# Changing a minibinder against an ASCH domain-containing protein from Pseudonocardiaceae

Target sequence: MTTHTATRAVEGRRALSIRQPWAALILAGHKPVENRTWGTRWRGVLLLHAGQRPDPHATTLAARYGITSPPTGAYLGTAVLADVHHDRDCGGCTAWSEPGVWHWVLTHPRAFAEPIRAPGQRGLYTPPTAITTHATVRAVEEVA

Starting binder sequence: MRKLKYRVEFIDGSPMEVYVTEKGQYIIVIRGGVVYSKKRFKKVFKRFLKNAKDIIKSFEEIK

This is the structural model for those sequences.
Amino acid sequence: MTTHTATRAVEGRRALSIRQPWAALILAGHKPVENRTWGTRWRGVLLLHAGQRPDPHATTLAARYGITSPPTGAYLGTAVLADVHHDRDCGGCTAWSEPGVWHWVLTHPRAFAEPIRAPGQRGLYTPPTAITTHATVRAVEEVA
Amino acid sequence: MRKLKYRVEFIDGSPMEVYVTEKGQYIIVIRGGVVYSKKRFKKVFKRFLKNAKDIIKSFEEIK
Repeated sequence: MTTHTATRAVEGRRALSIRQPWAALILAGHKPVENRTWGTRWRGVLLLHAGQRPDPHATTLAARYGITSPPTGAYLGTAVLADVHHDRDCGGCTAWSEPGVWHWVLTHPRAFAEPIRAPGQRGLYTPPTAITTHATVRAVEEVA
Repeated sequence: MRKLKYRVEFIDGSPMEVYVTEKGQYIIVIRGGVVYSKKRFKKVFKRFLKNAKDIIKSFEEIK
């Protein structure tokens, strides 16, 4: 019976692909905002995917948080997309927010015990059913 | 100088905290915080509680 809660939490999820090491910084809880040139009205539990190609500009910054060689080309975990607003509405809501773009506020980051290797997609997308099923099984195993 | 205003407990036992500053700003805290005005915080928090209902165990307003 306890497994039903984890299954429900994964249902209806969307996914977002984010370049490393930014995805790892989000999942570790250091980076509460993802910056995008576009927004969405959708809210819910977001599957976080690490893109294949990392951002080399952030390597030194991530290393200061103990993040080195984070996984790429994989789903890494979840976070709750709590808010999406444009920078003009806040003028900078965290040290991680960028001017002139949409700020995607992510709470409750939870990393999977192991990444789920798979390609991502552009934008805010519905992940393949196989990925959703795989993520549900991992959540059940962690509760048990 | 900030005061704890809300504590949310997720079903996995992990917390989310909300603080209020002396200027009346609300900060949703993970390790780093995201700053809101009171008005924007109220809208965001209400929507968050509704949309994350299935993974929130409880929440408490601190007096």

All structures and binding changes described here were computed by a structure prediction model, not measured.

## The binder's loop and strand at positions 30–36

The first candidate made the changes p.Ile30Gln, p.Gly32Pro and p.Val34Pro in the binder, and predicted affinity decreased sharply from the starting baseline. The model could not place it reliably. The binder's Val34 had rested against target Pro32, Cys93 and Val105, and its Ile30 against target Gly29, Thr107 and Pro109. Proline has a restricted backbone and no amide hydrogen, so the new prolines may have distorted this loop and strand.

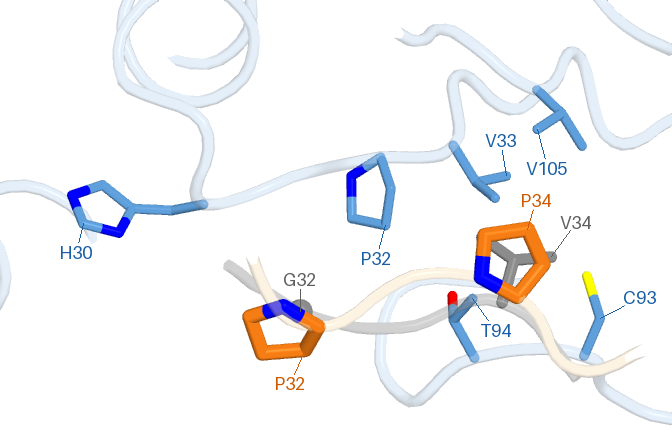
Close-up of p.Val34Pro and p.Gly32Pro near target Pro32, Cys93 and Val105, with old side chains gray, new ones orange and target residues blue. Throughout, dashed lines are the polar contacts of just the one model drawn; only those that persist from model to model count as bonds in the text.

With p.Phe10Tyr, p.Arg31Trp and p.Tyr36Val, the predicted effect was strongly negative. No convincing complex emerged. In the baseline, the binder's Phe10 lay against target His108, its Arg31 against target Gly29 and His30, and its Tyr36 hydrogen-bonded to target Asp83. Valine cannot make that side-chain bond, which is one plausible cost, though the bulky tryptophan could also have been responsible.

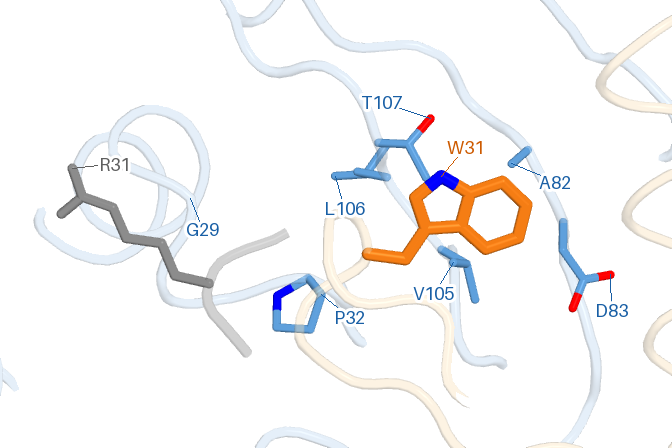
The p.Arg31Trp change, laid onto the baseline pose near target Gly29, Pro32 and Thr107.

## The helix and the adjoining strand

Next came p.Arg31Pro, p.Val35Thr, p.Ala52Phe and p.Ile55Leu, and predicted affinity increased greatly. On the binder's helix, Ala52 had only grazed target Val80, whereas Phe52 covered target Arg43, Gly44 and Val80. Filling that space with a hydrophobic ring probably helped, although no change was tested alone. The binder's Pro31 still leaned on target Gly29, its Thr35 kept the main-chain hydrogen bond to target Cys93, and its Leu55 remained peripheral. This candidate became the baseline, with all four changes carried forward.

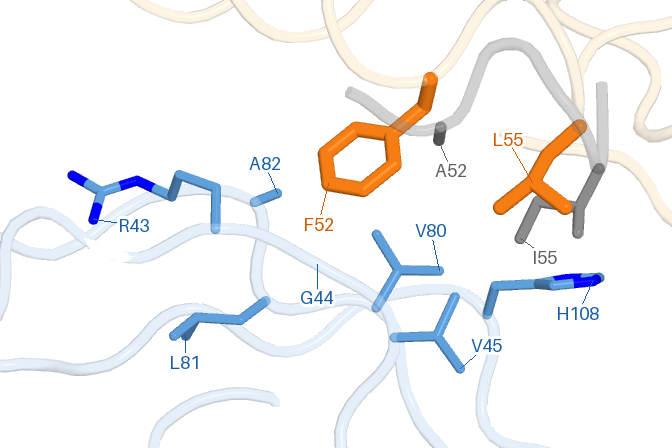
The p.Ala52Phe and p.Ile55Leu changes beside target Arg43, Gly44, Val45 and Val80.

Combining p.Phe10Leu, p.Val34Thr, p.Arg40Asn and p.Leu55Met had a large negative predicted effect. The binding mode became uncertain. The binder's Arg40 had formed a salt bridge with target Asp83, which neutral asparagine cannot replace. Threonine at binder position 34 resembles valine in shape but would bring a hydroxyl into a largely nonpolar patch. Either could have mattered, and the baseline stayed.

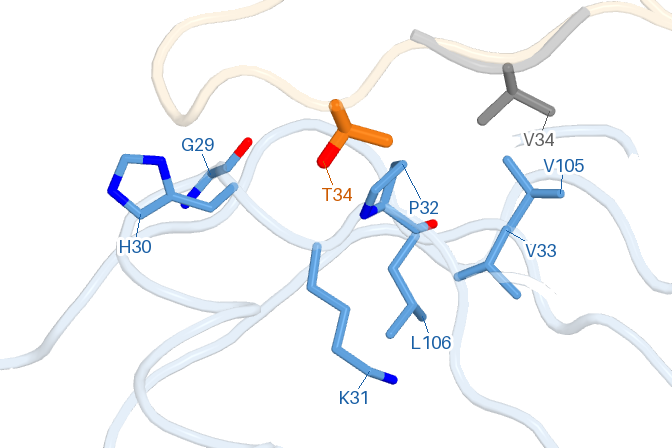
The p.Val34Thr change, superimposed on the baseline pose near target Pro32, Val33 and Val105.

For p.Ile30Thr, p.Thr35Glu and p.Phe52Ser, predicted affinity fell steeply. The binder shifted, and all three new residues only brushed the target. The main-chain bonds from binder position 35 to target Cys93 and from binder Gly32 to target Gly29 were gone, as was the ring over target Val80. New contacts with target Ala82, Thr94 and Val143 apparently did not compensate.

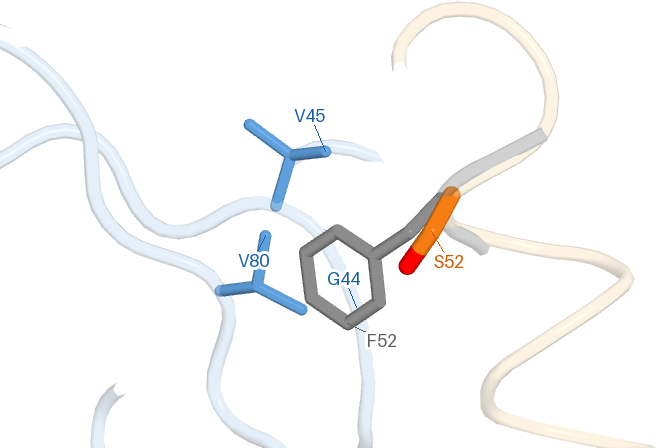
The p.Phe52Ser change near target Gly44, Val45 and Val80, with the old binder laid onto the new pose.

## The surface from target Val80 to Arg110

The changes p.Ser14Glu, p.Ile30Glu and p.Ser37Thr together had a positive predicted effect. Like the isoleucine before it, the binder's Glu30 lay along target Thr107, but it also hydrogen-bonded to the backbone of target His108. Glutamate suits such a site, with a short aliphatic stem and a hydrogen-bond acceptor at its tip. The binder's Glu14 gave up the serine's bonds to target His108 and Arg110, and its Thr37 made no lasting contact. Elsewhere, binder Asp12 and Phe48 gained packing against target Arg110 and Val80, respectively. The credit could not be divided, and all three changes entered the baseline.

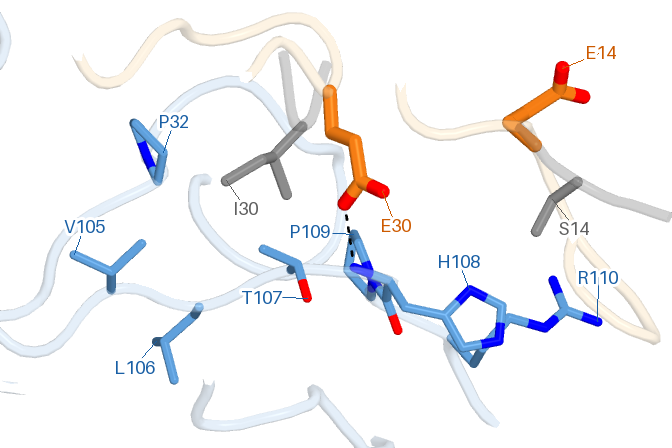
The p.Ile30Glu and p.Ser14Glu changes alongside target Thr107, His108, Pro109 and Arg110.

A candidate with p.Val29Glu, p.Thr35Val, p.Phe52Ile and p.Lys53Pro left predicted affinity essentially unchanged. The binder's Ile52 kept the contact with target Val80 but not those with Arg43 and Gly44, suggesting that an aromatic ring was not essential. Its Val35 preserved the bond to target Cys93, while its positions 29 and 53 stayed off the interface. Binder Glu30 lost its contacts, perhaps offset by binder Arg47 reaching target Arg41 and Arg43. None of these changes was kept.

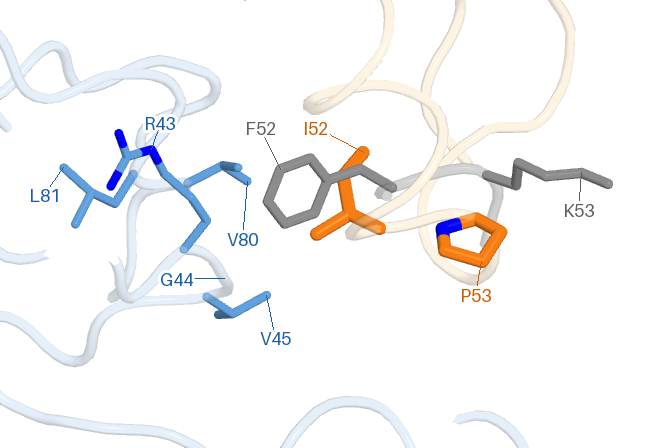
The p.Phe52Ile and p.Lys53Pro changes, shown with target Arg43, Gly44 and Val80.

## The turn beside target Gly29

Predicted affinity dropped markedly with p.Gly32Phe, p.Val34Tyr and p.Phe52Tyr. The model found no dependable arrangement of the chains. The binder's Gly32 had made a main-chain hydrogen bond to target Gly29, and its Val34 had fitted among target Pro32, Cys93 and Val105. Aromatic rings at both positions may have crowded this close approach, so the effect of the added hydroxyl at binder position 52 could not be judged.

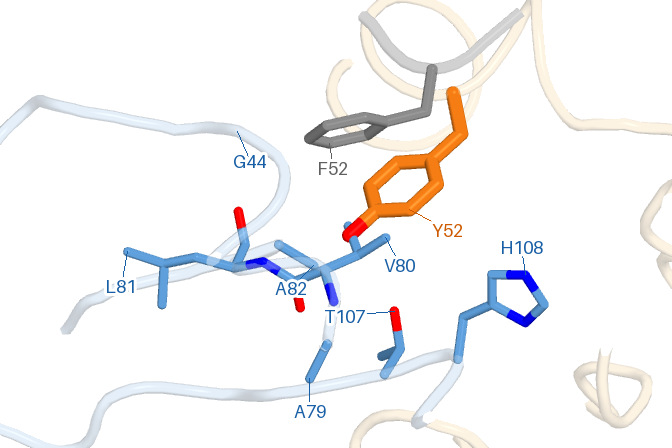
The p.Phe52Tyr change, overlaid on the baseline pose near target Gly44, Val80 and Ala82.

The predicted effect of p.Phe10Thr, p.Met16Trp, p.Glu30Lys and p.Gly32Asn was also strongly negative. With no trustworthy pose, only the old contacts offered clues. The binder's Met16 and Glu30 had both touched target Thr107, and its Phe10 had touched target His108. The changes altered size and charge along that stretch, while asparagine may have disturbed a turn suited to glycine.

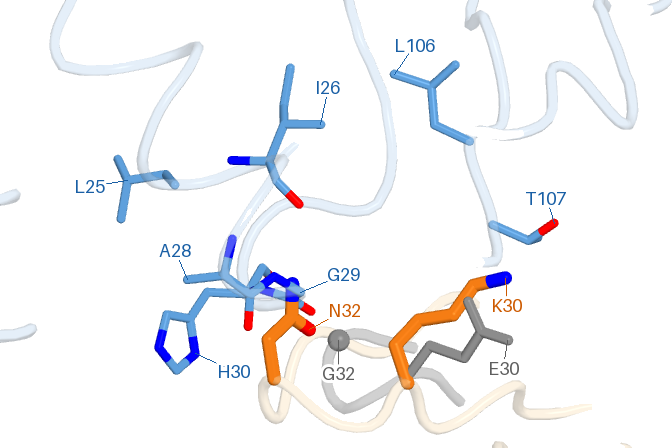
The p.Glu30Lys and p.Gly32Asn changes, placed on the baseline pose near target Gly29, His30 and Thr107.

Introducing p.Glu30Met, p.Pro31Asp and p.Arg40Glu greatly decreased predicted affinity. The complex was no longer well defined. Charge reversal at binder position 40 would put a carboxylate near target Asp83, turning a salt bridge into likely repulsion. The binder's loop also lost the proline that had rested on target Gly29 and the glutamate that had bonded to target His108.

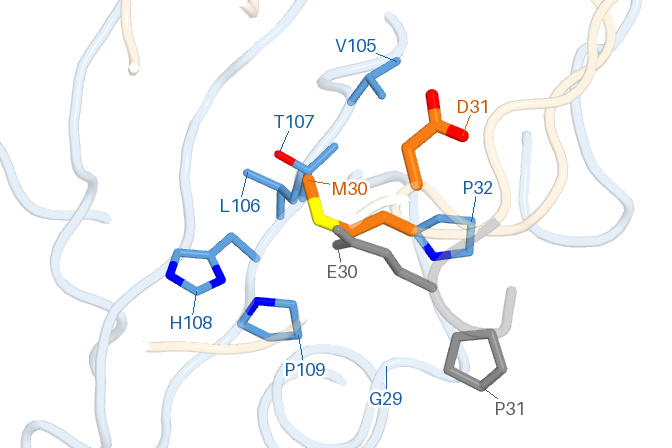
The p.Glu30Met and p.Pro31Asp changes, laid onto the baseline pose near target Gly29, Thr107 and His108.

When p.Thr21Asn, p.Glu30Thr, p.Phe52Ala and p.Leu55Ile were combined, the predicted effect was heavily negative. The binder moved to a different pose. Its Thr30 still touched target Thr107 but made no bond to target His108, and its Ala52 no longer reached target Val80. Its Ile55 settled against target Val45, while position 21 remained out of contact. Binder residues 31, 33 and 34 lost contacts with target Gly29, Thr94 and Pro32, respectively. As with serine earlier, a small residue at binder position 52 accompanied a shift, hinting that bulk there helped seat the binder.

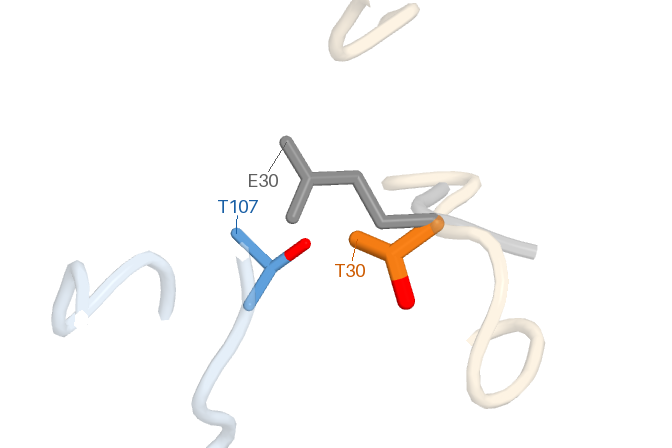
The p.Glu30Thr change beside target Thr107, with the old binder superimposed on the new pose.

Another candidate carried p.Asp12Asn, p.Glu14Asp, p.Glu30Leu and p.Gly32Ser, and its predicted affinity was far lower than the baseline's. It could not be positioned with confidence. The binder's Asp12 had hydrogen-bonded to target His108 and formed a salt bridge with target Arg110, and asparagine keeps the shape without the charge. Even a small serine might also have strained the binder's turn at position 32.

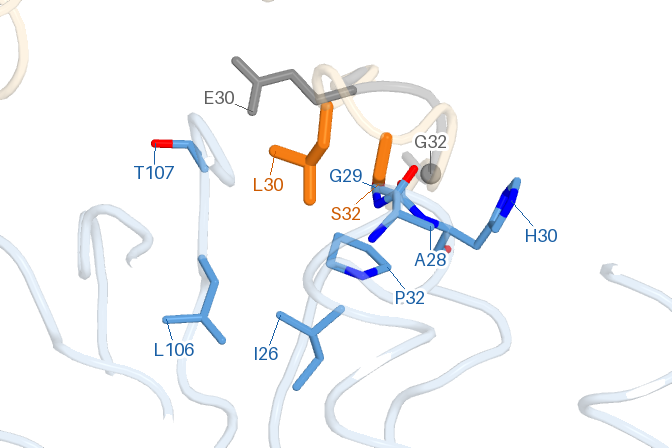
The p.Glu30Leu and p.Gly32Ser changes, overlaid on the baseline pose near target Gly29, Pro32 and Thr107.

## The helix face and strand near target Val80 and Asp83

A large decrease in predicted affinity followed p.Asp12Pro, p.Tyr36Lys, p.Phe48Val and p.Leu55Ile. No reliable pose was obtained. Proline removed the binder's acidic partner for target Arg110, and valine offered less bulk where binder Phe48 had covered target Val80 and Ala82. Lysine might in principle have paired with target Asp83, as the binder's Tyr36 had through a hydrogen bond, but no benefit was visible in this combination.

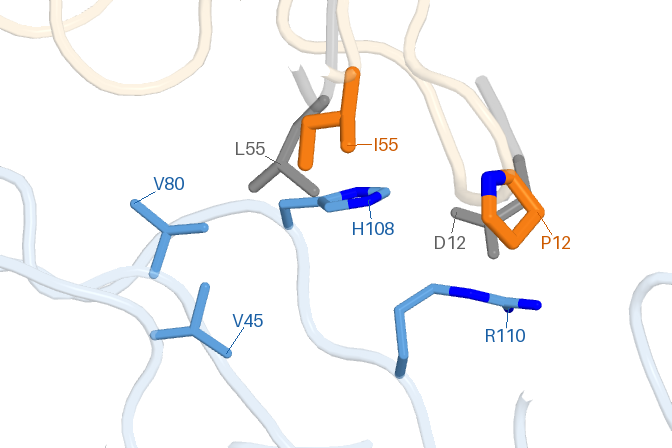
The p.Asp12Pro and p.Leu55Ile changes, placed on the baseline pose with target Val45, Val80, His108 and Arg110.

With p.Gly32Val, p.Val34Phe and p.Phe48Val, the predicted effect was again strongly negative. The binder's placement was unresolved. The changes added bulk where it approached target Gly29 and Pro32 closely, and removed bulk over target Val80 and Ala82. All the new residues were hydrophobic, which suggested that shape mattered more than hydrophobicity alone.

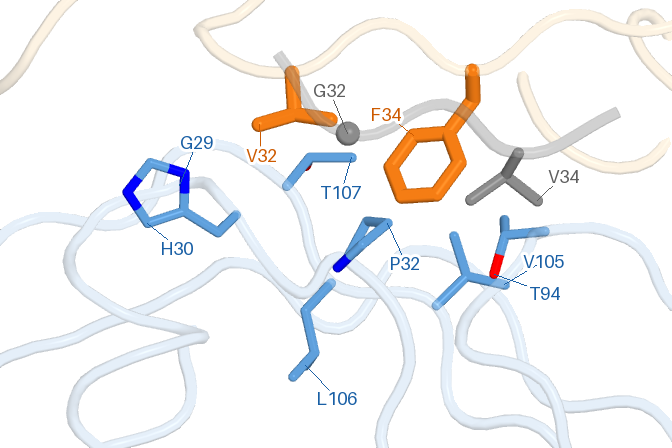
The p.Val34Phe and p.Gly32Val changes near target Gly29, Pro32, Thr94 and Val105.

The set p.Glu30Thr, p.Thr35Tyr and p.Phe52His lowered predicted affinity substantially. It gave no credible binding mode. Histidine is smaller and more polar than phenylalanine and may have suited target Val80 poorly, while threonine had already failed to bond to target His108 in an earlier candidate. Binder position 35 had bound target Cys93 through its backbone, so the contacts said little about tyrosine there.

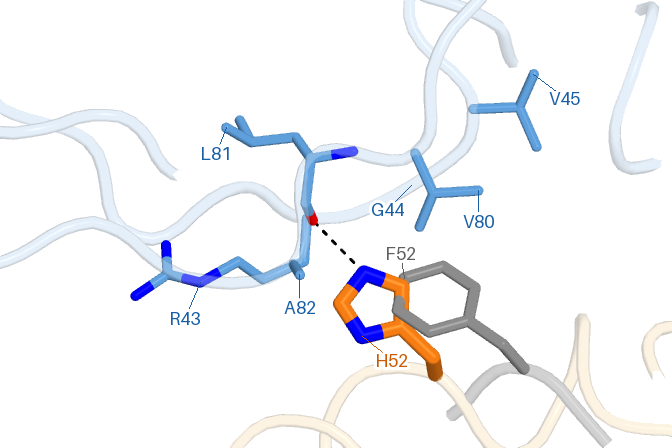
The p.Phe52His change beside target Arg43, Gly44 and Val80.

## The rim around target His108

For p.Phe10Met, p.Asp12Asn, p.Val44Thr and p.Leu55Ile, the predicted effect was large and negative. These were modest changes, yet the model could not settle on a complex. The binder lost both the ring against target His108 and the charge facing target Arg110, which may have loosened this edge. Its Val44, which had touched target Asp83, also became more polar.

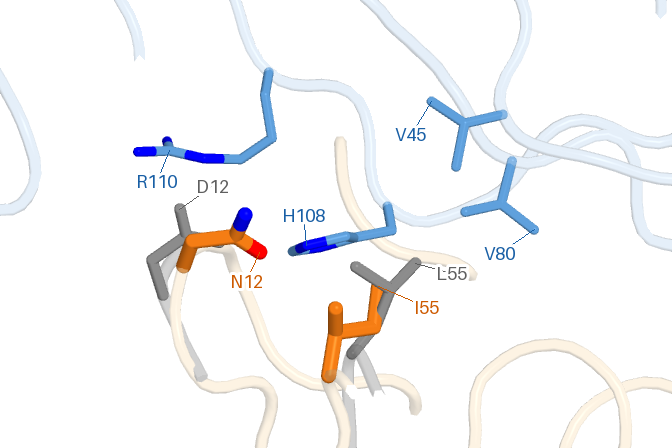
The p.Asp12Asn and p.Leu55Ile changes, laid onto the baseline pose with target Val45, Val80, His108 and Arg110.

Predicted affinity decreased steeply with p.Glu14Met, p.Glu30Arg, p.Phe48Leu and p.Phe52Ile. The pose was too uncertain to interpret. Isoleucine at binder position 52 had been tolerated before, but here both helix phenylalanines over target Val80 were replaced at once. The binder also lost two negative charges and gained a positive one on the side facing target His108 and Arg110, which was plausibly unfavorable.

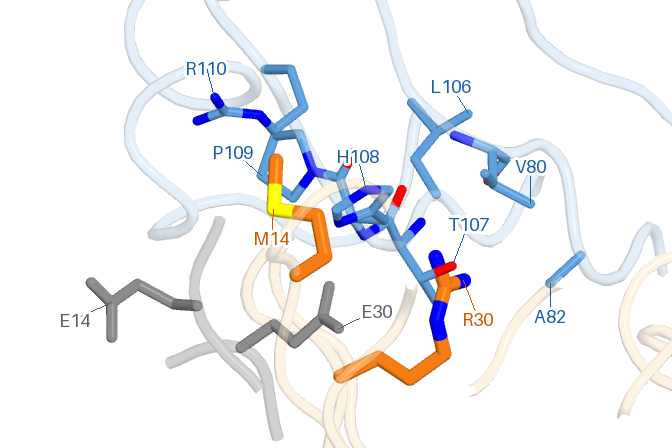
The p.Glu30Arg and p.Glu14Met changes, superimposed on the baseline pose near target Thr107, His108 and Arg110.

The combination p.Phe10Met, p.Val34Ile, p.Phe48Tyr and p.Leu55Val had a strongly negative predicted effect. No well-supported complex resulted. An extra carbon at binder position 34 might have crowded target Pro32 and Val105, or a hydroxyl at position 48 might have suited target Val80 and Ala82 poorly. The binder's ring against target His108 was also gone, and the contacts could not distinguish these possibilities.

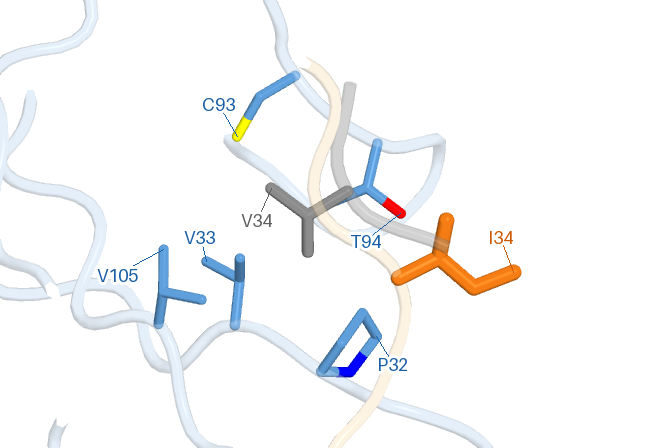
The p.Val34Ile change, overlaid on the baseline pose near target Pro32, Cys93 and Val105.

With p.Phe10Tyr, p.Asp12Tyr and p.Glu30Gln, predicted affinity decreased greatly. The binder's Tyr10 still lay against target His108, and its Tyr12 touched target His108, Arg110 and Val143. Its Gln30 kept the contact with target Thr107 and gained hydrogen bonding to His108. These richer contacts did not explain the result, although the lost salt bridge to target Arg110 was a possible cause.

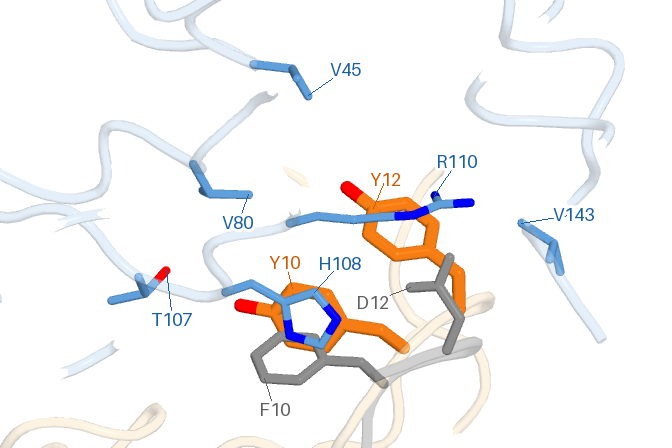
The p.Asp12Tyr and p.Phe10Tyr changes near target His108, Arg110 and Val143.

## The interface as a whole

The best design was the baseline established by the sixth candidate. It carried p.Ser14Glu, p.Ile30Glu, p.Arg31Pro, p.Val35Thr, p.Ser37Thr, p.Ala52Phe and p.Ile55Leu, with a confidently modelled interface and much higher predicted affinity than the start.

Final binder sequence: MRKLKYRVEFIDGEPMEVYVTEKGQYIIVEPGGVTYTKKRFKKVFKRFLKNFKDLIKSFEEIK

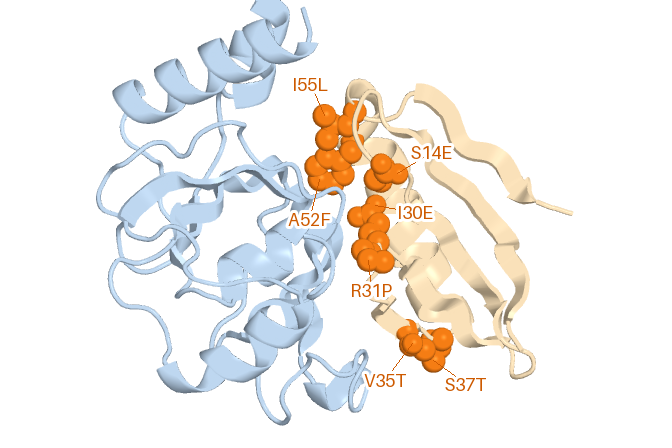
The whole final complex, with the target pale blue, the binder pale orange and the side chains that differ from the start as orange spheres.

Because changes always came in groups, the preferences at individual positions remained inferences. The predictions favored a close-fitting binder loop and strand, with Pro31 and Gly32 against target Gly29, and a compact Val34 among target Pro32, Cys93 and Val105. Binder positions 33 and 35 bonded through their backbones to target Thr94 and Cys93, with either threonine or valine serving at 35.

Over target Val80, the predictions favored substantial hydrophobic side chains: phenylalanine at binder position 48, and phenylalanine or possibly isoleucine at 52. Target Asp83 was best met by a hydrogen-bond donor and a positive charge, the binder's Tyr36 and Arg40. Along target Thr107, His108 and Arg110, the favored binder residues were Phe10 and Met16 for packing, an acidic Asp12 for the salt bridge, and Glu30 as a backbone hydrogen-bond partner.

The predictions argued against adding a side chain at binder position 32, replacing Val34, putting small or polar residues at 48 and 52, and removing the charges facing target Asp83 and Arg110.